Q: How does a small protein grip a site that mixes greasy side chains with positively charged arginines and a glycine-rich tail? The site belongs to a Type I restriction enzyme R protein N-terminal domain-containing protein from Thermodesulfobacteriales, and the binder has 88 residues.

Target: MELREFFLARGFPEDTLKEPPEVLLNLGLSPQRVRAAFVVVSEGRPLMVADYAPGAVRSRLRALLAYARLAFPRTPPPLVLQTNGREFVLAEVTSGKEIAFGGPEVLPSFEELKARPSPPPVERRRIPVEERVLFIHSTGG

Starting binder: MSEETKEQIERLAHGHIAPRLIKMLDNNSEDEKKRQGKGLAKELYVDALEKLKNEDADFLKENGVPVEEALEIAKEALKEHFSVVLRI

Backbone model:
């Protein structure tokens, strides 16, 4: 599935669909580089991190939350979207809670995303936990 | 065995422990702090090896991998994993 085309077809402005930053994990014997499929950014503000992977969307959600928190620790996006092309799960970055599950209709409009306030910065004490969560998922099958 | 098959065995082993390990990291209860370290690692280690042997048997058979060889690969992979995540 091409997530970029999916967002474009749903009316997202092309200039908001950005290349995701690379998160570098230096926890194991060699560095690991992790990125999502893409990010939605408007006026310098991250609005959503989205990823596609085959398989169970809920099993991958915690890793996407960790990625979003590590990629944008000072201005986290309010939401993440995980999909396998058929199922879509939407979650709040601050709480880590799933707020919607279903088909393509789960994706909020660009205007709905833009209207959400940015979450507060990620607490420093949480950063090592998020790094380890992302590490576990980047080495798991 | 191919390097690809070895890497898949390692990923399977890591996947078998991931949910419990992540749950431990997200919780900072006093009970879980007291259980952290070598005790938890041994518990997850046994669980992962049993799952590799029982749940991944078809994968091992299809790739011609003896169970004992898969278990040794998994043991090494989990050792590094616990060292990084649990600092042991």
């Amino acid at each position: 599935m091409e997530l970029r085309e999916f967002f474009l077809a749903r009316g997202f402005p092309e200039d908001t669909l950005k290349e995701p930053p690379e998160v570098l994990l230096n926890l194991g014997l060699s560095p690991q580089r992790v990125r999502a499929a893409f990010v939605v950014v408007s006026e310098g503000r991250p609005l959503m991190v989205a990823d596609y992977a085959p398989g169970a969307v809920r099993s991958r959600l915690r890793a996407l939350l960790a990625y979003a928190r590590l990629a944008f620790p000072r201005t986290p996006p309010p939401l993440v979207l995980q999909t396998n092309g058929r199922e879509f799960v939407l979650a709040e970055v601050t709480s880590g809670k799933e707020i919607a599950f279903g088909g393509p209709e789960v994706l909020p409009s660009f205007e709905e995303l833009k209207a959400r306030p940015s979450p507060p910065p990620v607490e420093r004490r949480r950063i090592p936990v998020e790094e380890r969560v992302l590490f576990i998922h980047s080495t798991g099958g | 065995m191919s390097e690809e098959t070895k890497e898949q065995i390692e990923r399977l082993a890591h996947g078998h422990i991931a949910p419990r390990l992540i749950k431990m990291l997200d919780n900072n209860s006093e009970d879980e702090k007291k259980r952290q370290g070598k005790g938890l690692a041994k518990e997850l280690y046994v669980d992962a090896l049993e799952k590799l042997k029982n749940e991944d048997a078809d994968f091992l058979k299809e790739n011609g991998v003896p169970v004992e060889e898969a278990l040794e690969i998994a043991k090494e992979a989990l050792k590094e994993h616990f060292s990084v995540v649990l600092r042991i």

A: It has to cover nonpolar surface while accommodating charges and exposed backbone. Here the binder's first and third helices face the site. All structures and binding changes are computed rather than measured, with each variant judged by its predicted interface.

Q: What does Arg11Tyr + Asp26Leu do in the binder's first helix?

A: It ranks far lower, and no reliable complex emerges. The binder's Arg11 has a backbone hydrogen bond with the target's Gly141, while Asp26 forms salt bridges with the target's Arg62 and Arg126. Leucine cannot pair with those charges, which may contribute.

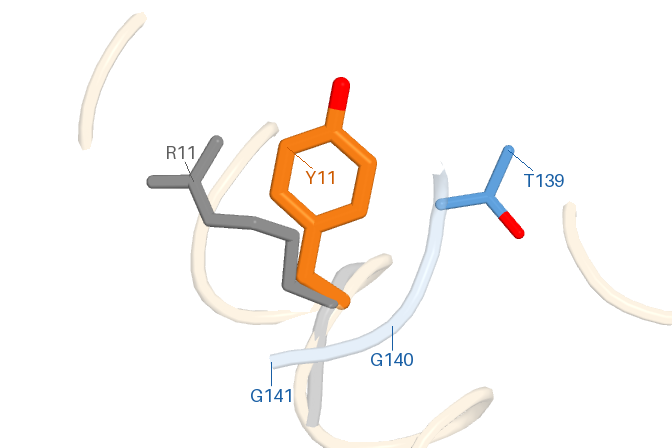
Arg11Tyr overlaid on the earlier pose near Thr139, Gly140 and Gly141, with the old side chain gray, the new orange and target residues blue. Here and below, any dashes link polar atoms that lie close in one sampled model; the text follows the consensus of the predictions, so the two can differ.

Q: And Ala18Leu + Leu21Met, along the same helix?

A: Predicted affinity is much lower, with no dependable pose. In the parent sequence, the best design so far, Ala18 grazes the target's Ile136 and Leu21 rests against it. Both replacements are nonpolar, so shape may be the problem.

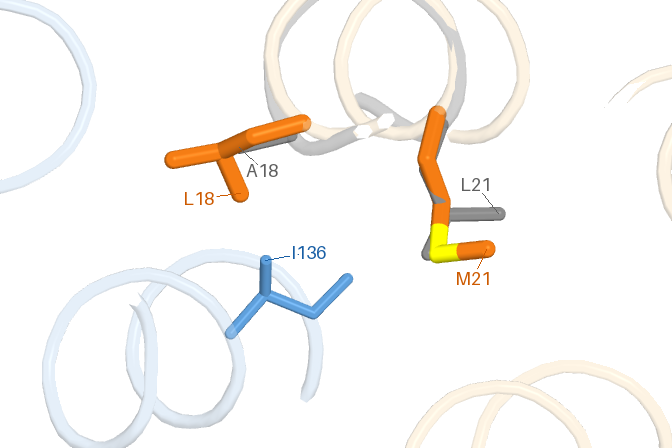
Ala18Leu + Leu21Met beside the target's Ile136.

Q: How about His14Phe + Asp26Glu + Glu80Leu?

A: This is predicted to be strongly deleterious, leaving the pose uncertain. His14 and the third helix's Glu80 hydrogen-bond to the backbone of the target's Thr139 and Leu29, respectively, which nonpolar side chains cannot do. Glu26 keeps the charge but lengthens its reach.

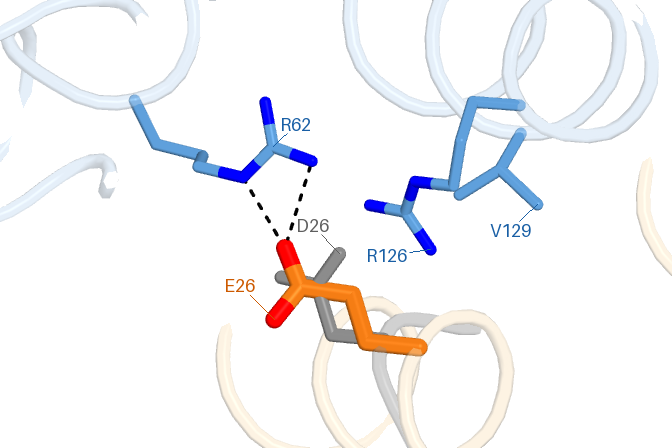
Asp26Glu near the target's Arg62, Arg126 and Val129.

Q: What about His14Gln + Asp26Ile?

A: It ranks lower. Gln14 only brushes the target's tail, and Ile26 leans on the target's Arg62 without a salt bridge. Arg11's bond to Gly141 also goes, suggesting that both ends of the helix loosen.

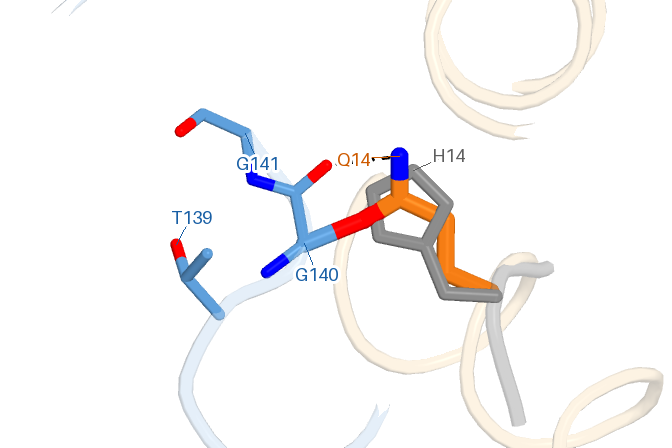
His14Gln beside the target's Thr139, Gly140 and Gly141.

Q: In the third helix, what does Glu80Arg + Val85Ile do?

A: It is predicted to be neutral, so the parent sequence stays. Arg80 nearly loses touch with the target's Leu29, while Ile85 keeps valine's packing on Phe135 and Ile136 and adds contact with Arg132, including a backbone hydrogen bond. Gains and losses may cancel.

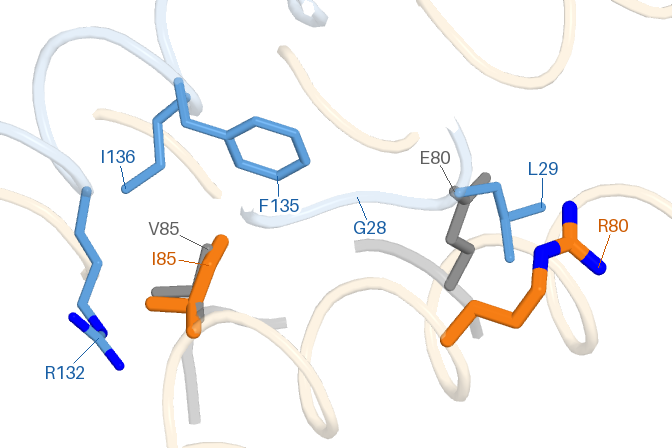
Glu80Arg + Val85Ile near the target's Leu29, Arg132, Phe135 and Ile136.

Q: And His14Arg + Ala18Lys + Gln36Lys?

A: This is predicted to boost binding greatly, and all three enter the parent sequence. Arg14 keeps histidine's contacts with the target's Thr139. Lys18 lies against the target's Ile136 and His137, plausibly using its long hydrocarbon stem to cover surface that alanine hardly reaches. Position 36, in the second helix, makes no lasting contact either way. No replacement can be credited alone.

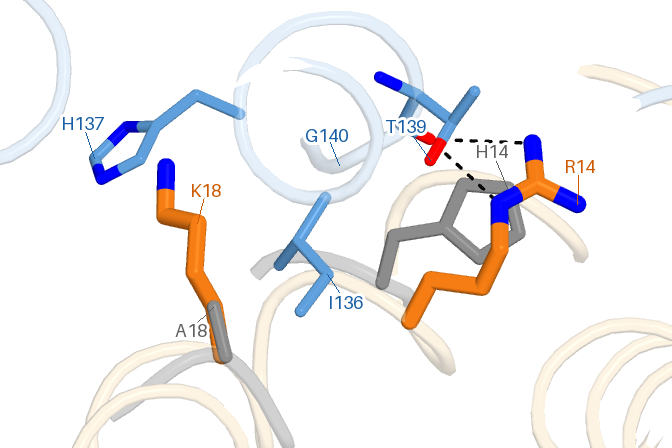
His14Arg + Ala18Lys near the target's Ile136, His137 and Thr139.

Q: How does Ile22Gln + Leu25Arg + Glu80Gly fare?

A: It is computed to be highly unfavorable, without a trustworthy pose. The first helix's Ile22 covers the target's Val133, Ile136 and His137, and Leu25 lies against its Arg132. Arg25 could repel that arginine, while glycine leaves no side chain to meet Leu29.

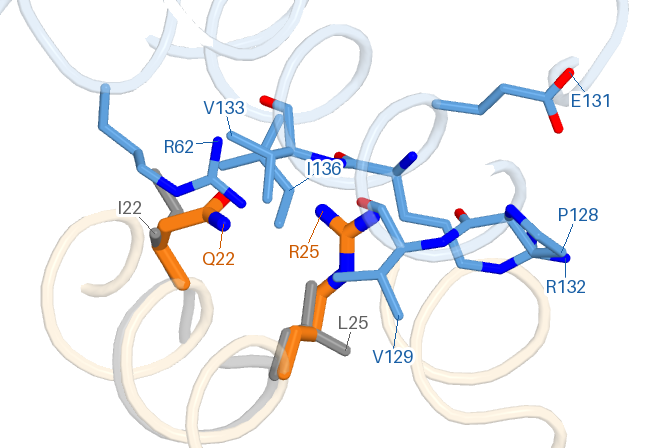
Ile22Gln + Leu25Arg overlaid on the earlier pose near the target's Arg132, Val133 and Ile136.

Q: What about Arg11Val + Val84Leu + Arg87Trp?

A: It ranks far lower. Val11 loses the backbone bond to the target's Gly141. In the third helix, Leu84 keeps valine's contact with the target's Phe135 but loses Leu27 and a backbone bond to Arg132. In the terminal loop, Trp87 replaces a like-charge encounter with Arg132 by packing, apparently too little to compensate.

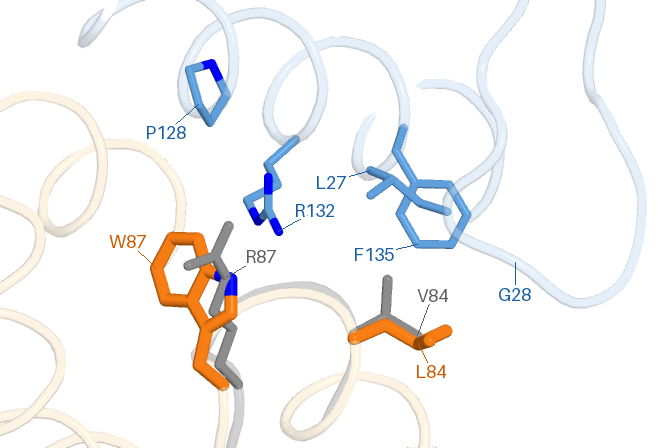
Val84Leu + Arg87Trp near the target's Leu27, Arg132 and Phe135.

Q: And Gly15Leu + Asp26Trp?

A: Predicted affinity is far lower, and the binder's placement is unclear. Gly15, in the first helix, skims the target's Gly140 and Gly141, so leucine may crowd that tail. Tryptophan removes the acid facing the arginines.

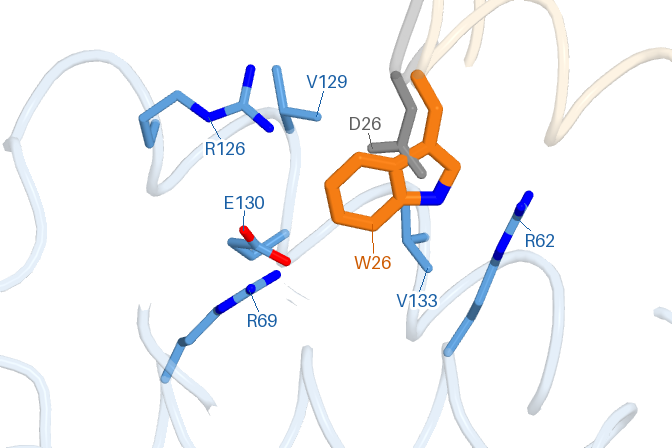
Asp26Trp near the target's Arg62, Arg126 and Val129.

Q: What does Glu10Arg + Val84Thr do?

A: It is predicted to be beneficial, and both join the parent sequence. Thr84, shaped like valine, still packs on the target's Leu27 and Phe135, though the backbone bond to Arg132 goes. Neither residue at position 10 steadily touches the target, but neighboring Arg11 gains a hydrogen bond to Gly140's backbone, so the benefit may be indirect.

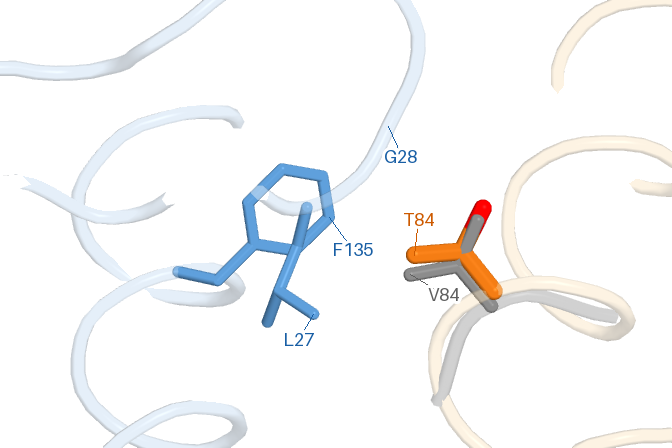
Val84Thr beside the target's Leu27, Gly28 and Phe135.

Q: How about Arg11His + Leu25Met?

A: The pair is predicted to diminish binding. His11 retains contact with the target's Thr139 and Gly141 but loses arginine's hydrogen bonds to the backbone of Ser138 and Gly140, perhaps for lack of reach. Met25 still meets Arg132, while the binder's Lys18 and Ile22 lose His137.

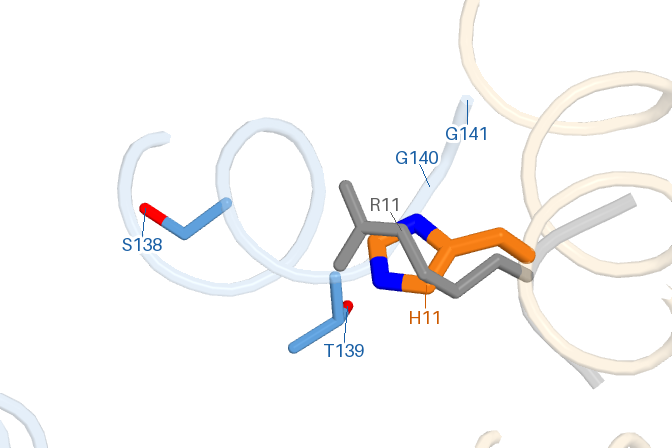
Arg11His beside the target's Ser138 through Gly141.

Q: And Ile22Thr + Met24Phe?

A: Predicted affinity is higher, so the parent sequence takes both. Thr22 gives up packing on the target's Ile136 but keeps Val133 and hydrogen-bonds to His137. A methyl and a hydroxyl plausibly suit this partly polar spot. Position 24 has no persistent target contact before or after, yet may contribute. Arg11's bond to Gly140 is lost.

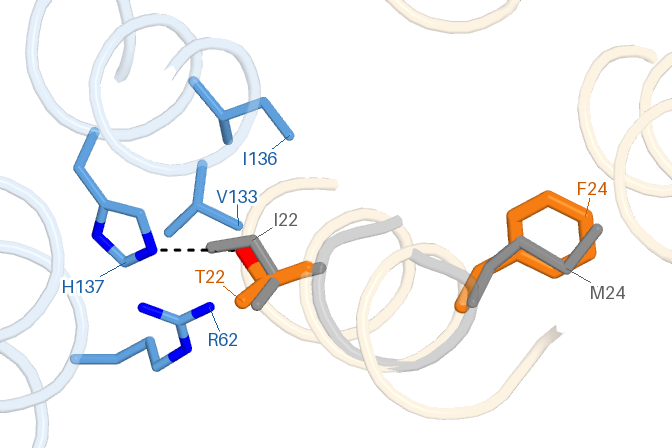
Ile22Thr + Met24Phe near the target's Val133, Ile136 and His137.

Q: What happens with Gly15Gln + Lys18Leu?

A: It ranks much lower. Leu18 packs on the target's Ile136 and His137 as lysine does, and Gln15 now presses on Gly141. However, the binder's Arg11 loses Ser138, Thr139 and Gly141, suggesting that the tail is displaced.

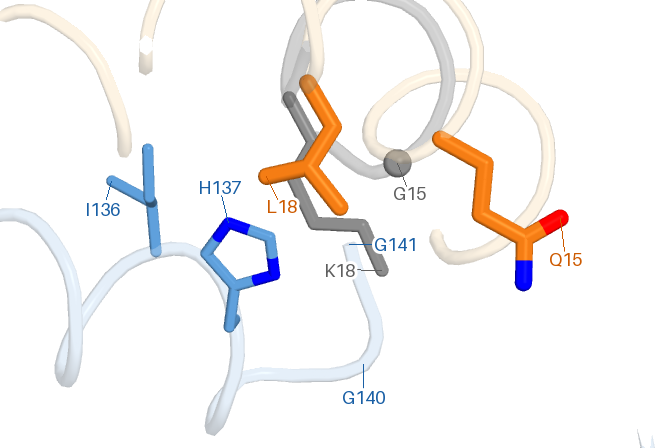
Gly15Gln + Lys18Leu near the target's Ile136, His137 and Gly141.

Q: And Arg11Ser + Asp26Trp + Arg87Glu?

A: These are computed to be very unfavorable, with no credible pose. Glu87 could attract the target's Arg132, but serine lacks Arg11's reach toward the tail, and tryptophan cannot make Asp26's salt bridges.

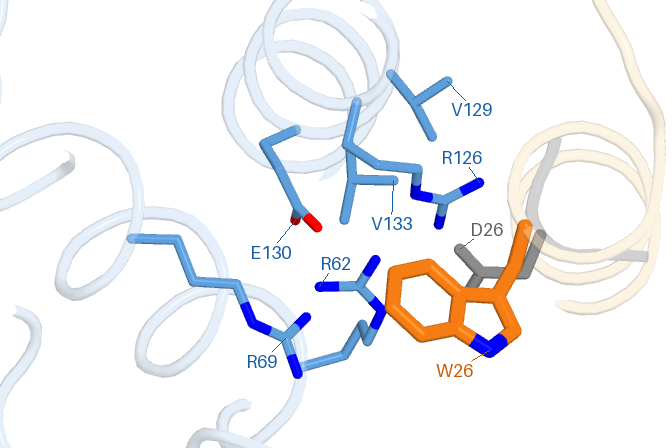
Asp26Trp facing the target's Arg62 and Arg126.

Q: What about Leu25Ala + Arg87Gln?

A: Binding is predicted to diminish sharply. Ala25 only grazes the target helix where leucine packs on Arg132, probably leaving a gap. Gln87 now lies against that arginine and the binder's Glu30 forms a salt bridge with it, but the binder's Lys33 brings a like charge close.

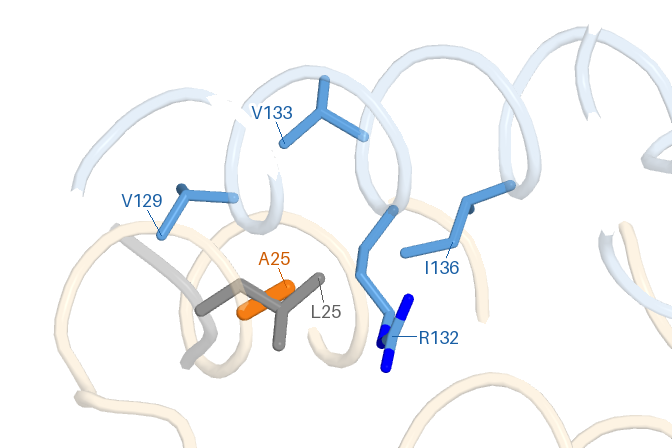
Leu25Ala near the target's Val129, Arg132, Val133 and Ile136.

Q: How does Leu21Arg + Asp26His do?

A: It ranks far lower and yields no convincing complex. Arginine puts a charge where leucine meets the target's nonpolar Ile136, and histidine removes the negative partner of Arg62 and Arg126. Either could be costly.

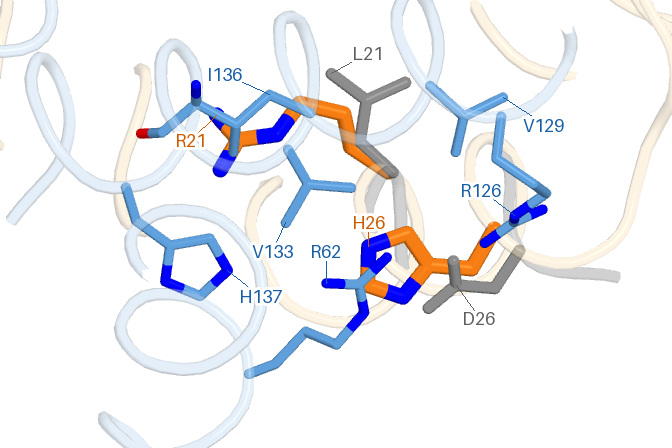
Leu21Arg + Asp26His overlaid on the earlier pose near the target's Arg62, Arg126 and Ile136.

Q: And Leu25Lys + Glu80Lys?

A: The pair is predicted to be severely deleterious, with the pose unresolved. The original residues pack on the target's Arg132 and Leu29, respectively. Since Arg80 appears in a neutral trial, positive charge beside Arg132 is the likelier cause.

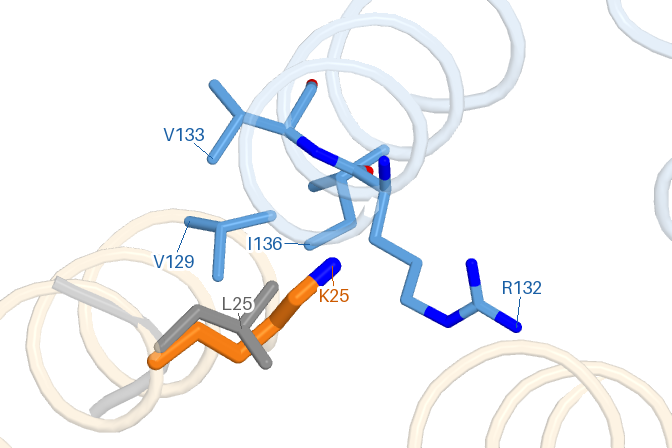
Leu25Lys overlaid on the earlier pose near the target's Val129, Arg132 and Ile136.

Q: What does Arg14Gln + Lys18Tyr + Arg87Tyr do?

A: Predicted affinity drops steeply. Tyr18 preserves lysine's packing and Tyr87 hydrogen-bonds to the target's Arg132. But Gln14 trades the bond to Thr139 for packing on Gly140, and Arg11 lets go of the tail, losses that seem to dominate.

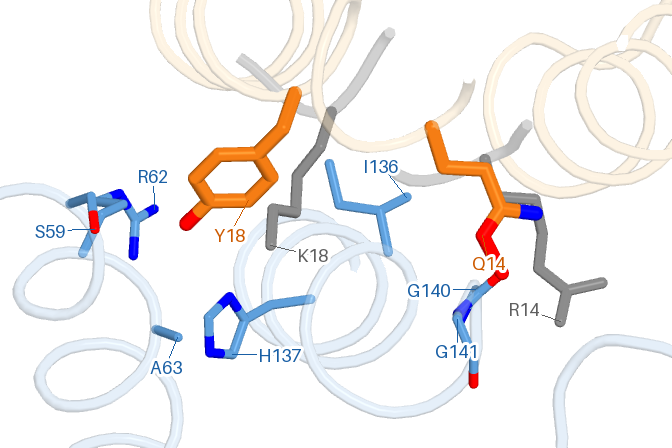
Arg14Gln + Lys18Tyr near the target's Ile136, His137 and Gly140.

Q: And Gly15Arg + Lys18Glu + Arg87Ala?

A: It ranks much lower. Arg15 hydrogen-bonds to the target's Gly140 backbone, Glu18 adds a hydrogen bond to His137, and Ala87 no longer meets Arg132. Yet Arg11 again loses the tail, which the new bonds apparently cannot offset.

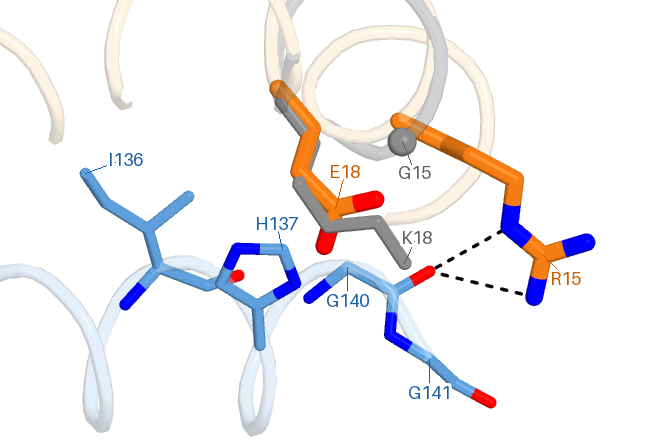
Gly15Arg + Lys18Glu near the target's Ile136, His137 and Gly140.

Q: Which design is best overall?

A: The one carrying Glu10Arg + His14Arg + Ala18Lys + Ile22Thr + Met24Phe + Gln36Lys + Val84Thr. It ranks far higher than the start, with a confidently predicted interface.

Its sequence: MSEETKEQIRRLARGHIKPRLTKFLDNNSEDEKKRKGKGLAKELYVDALEKLKNEDADFLKENGVPVEEALEIAKEALKEHFSTVLRI

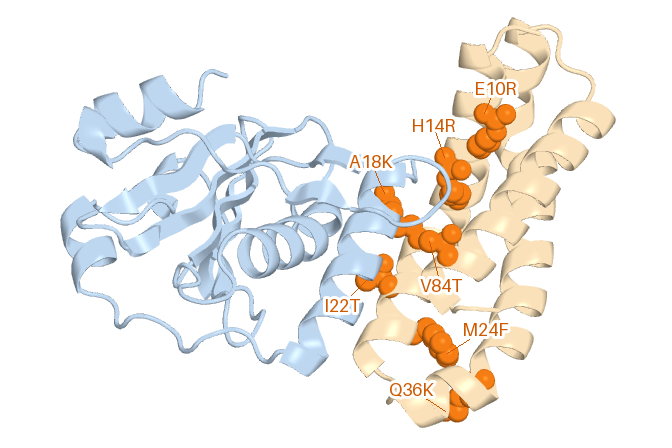
The final complex, with the target pale blue, the binder pale orange and side chains that differ from the start as orange spheres.

Q: What does this target want from a binder?

A: The predictions favor a first helix held at both ends. Long hydrogen-bond donors, Arg11 and Arg14, engage the backbone around the target's Ser138 and Thr139, with Gly15 leaving room, while the short acid Asp26 pairs with the target's Arg62 and Arg126. Between them, Lys18, Leu21 and Leu25 supply hydrocarbon packing against the target helix, and Thr22 offers a hydroxyl to its His137. In the third helix, His81 and the compact, branched Thr84 and Val85 cover the target's Phe135 and nearby nonpolar residues.

They disfavor replacing Arg11, Lys18 or Asp26, enlarging Gly15, shrinking Leu25, or placing positive charge at 21 or 25. Removing Arg87's like charge rescues none of the variants that try it. Because every trial combines replacements, each of these preferences remains an inference.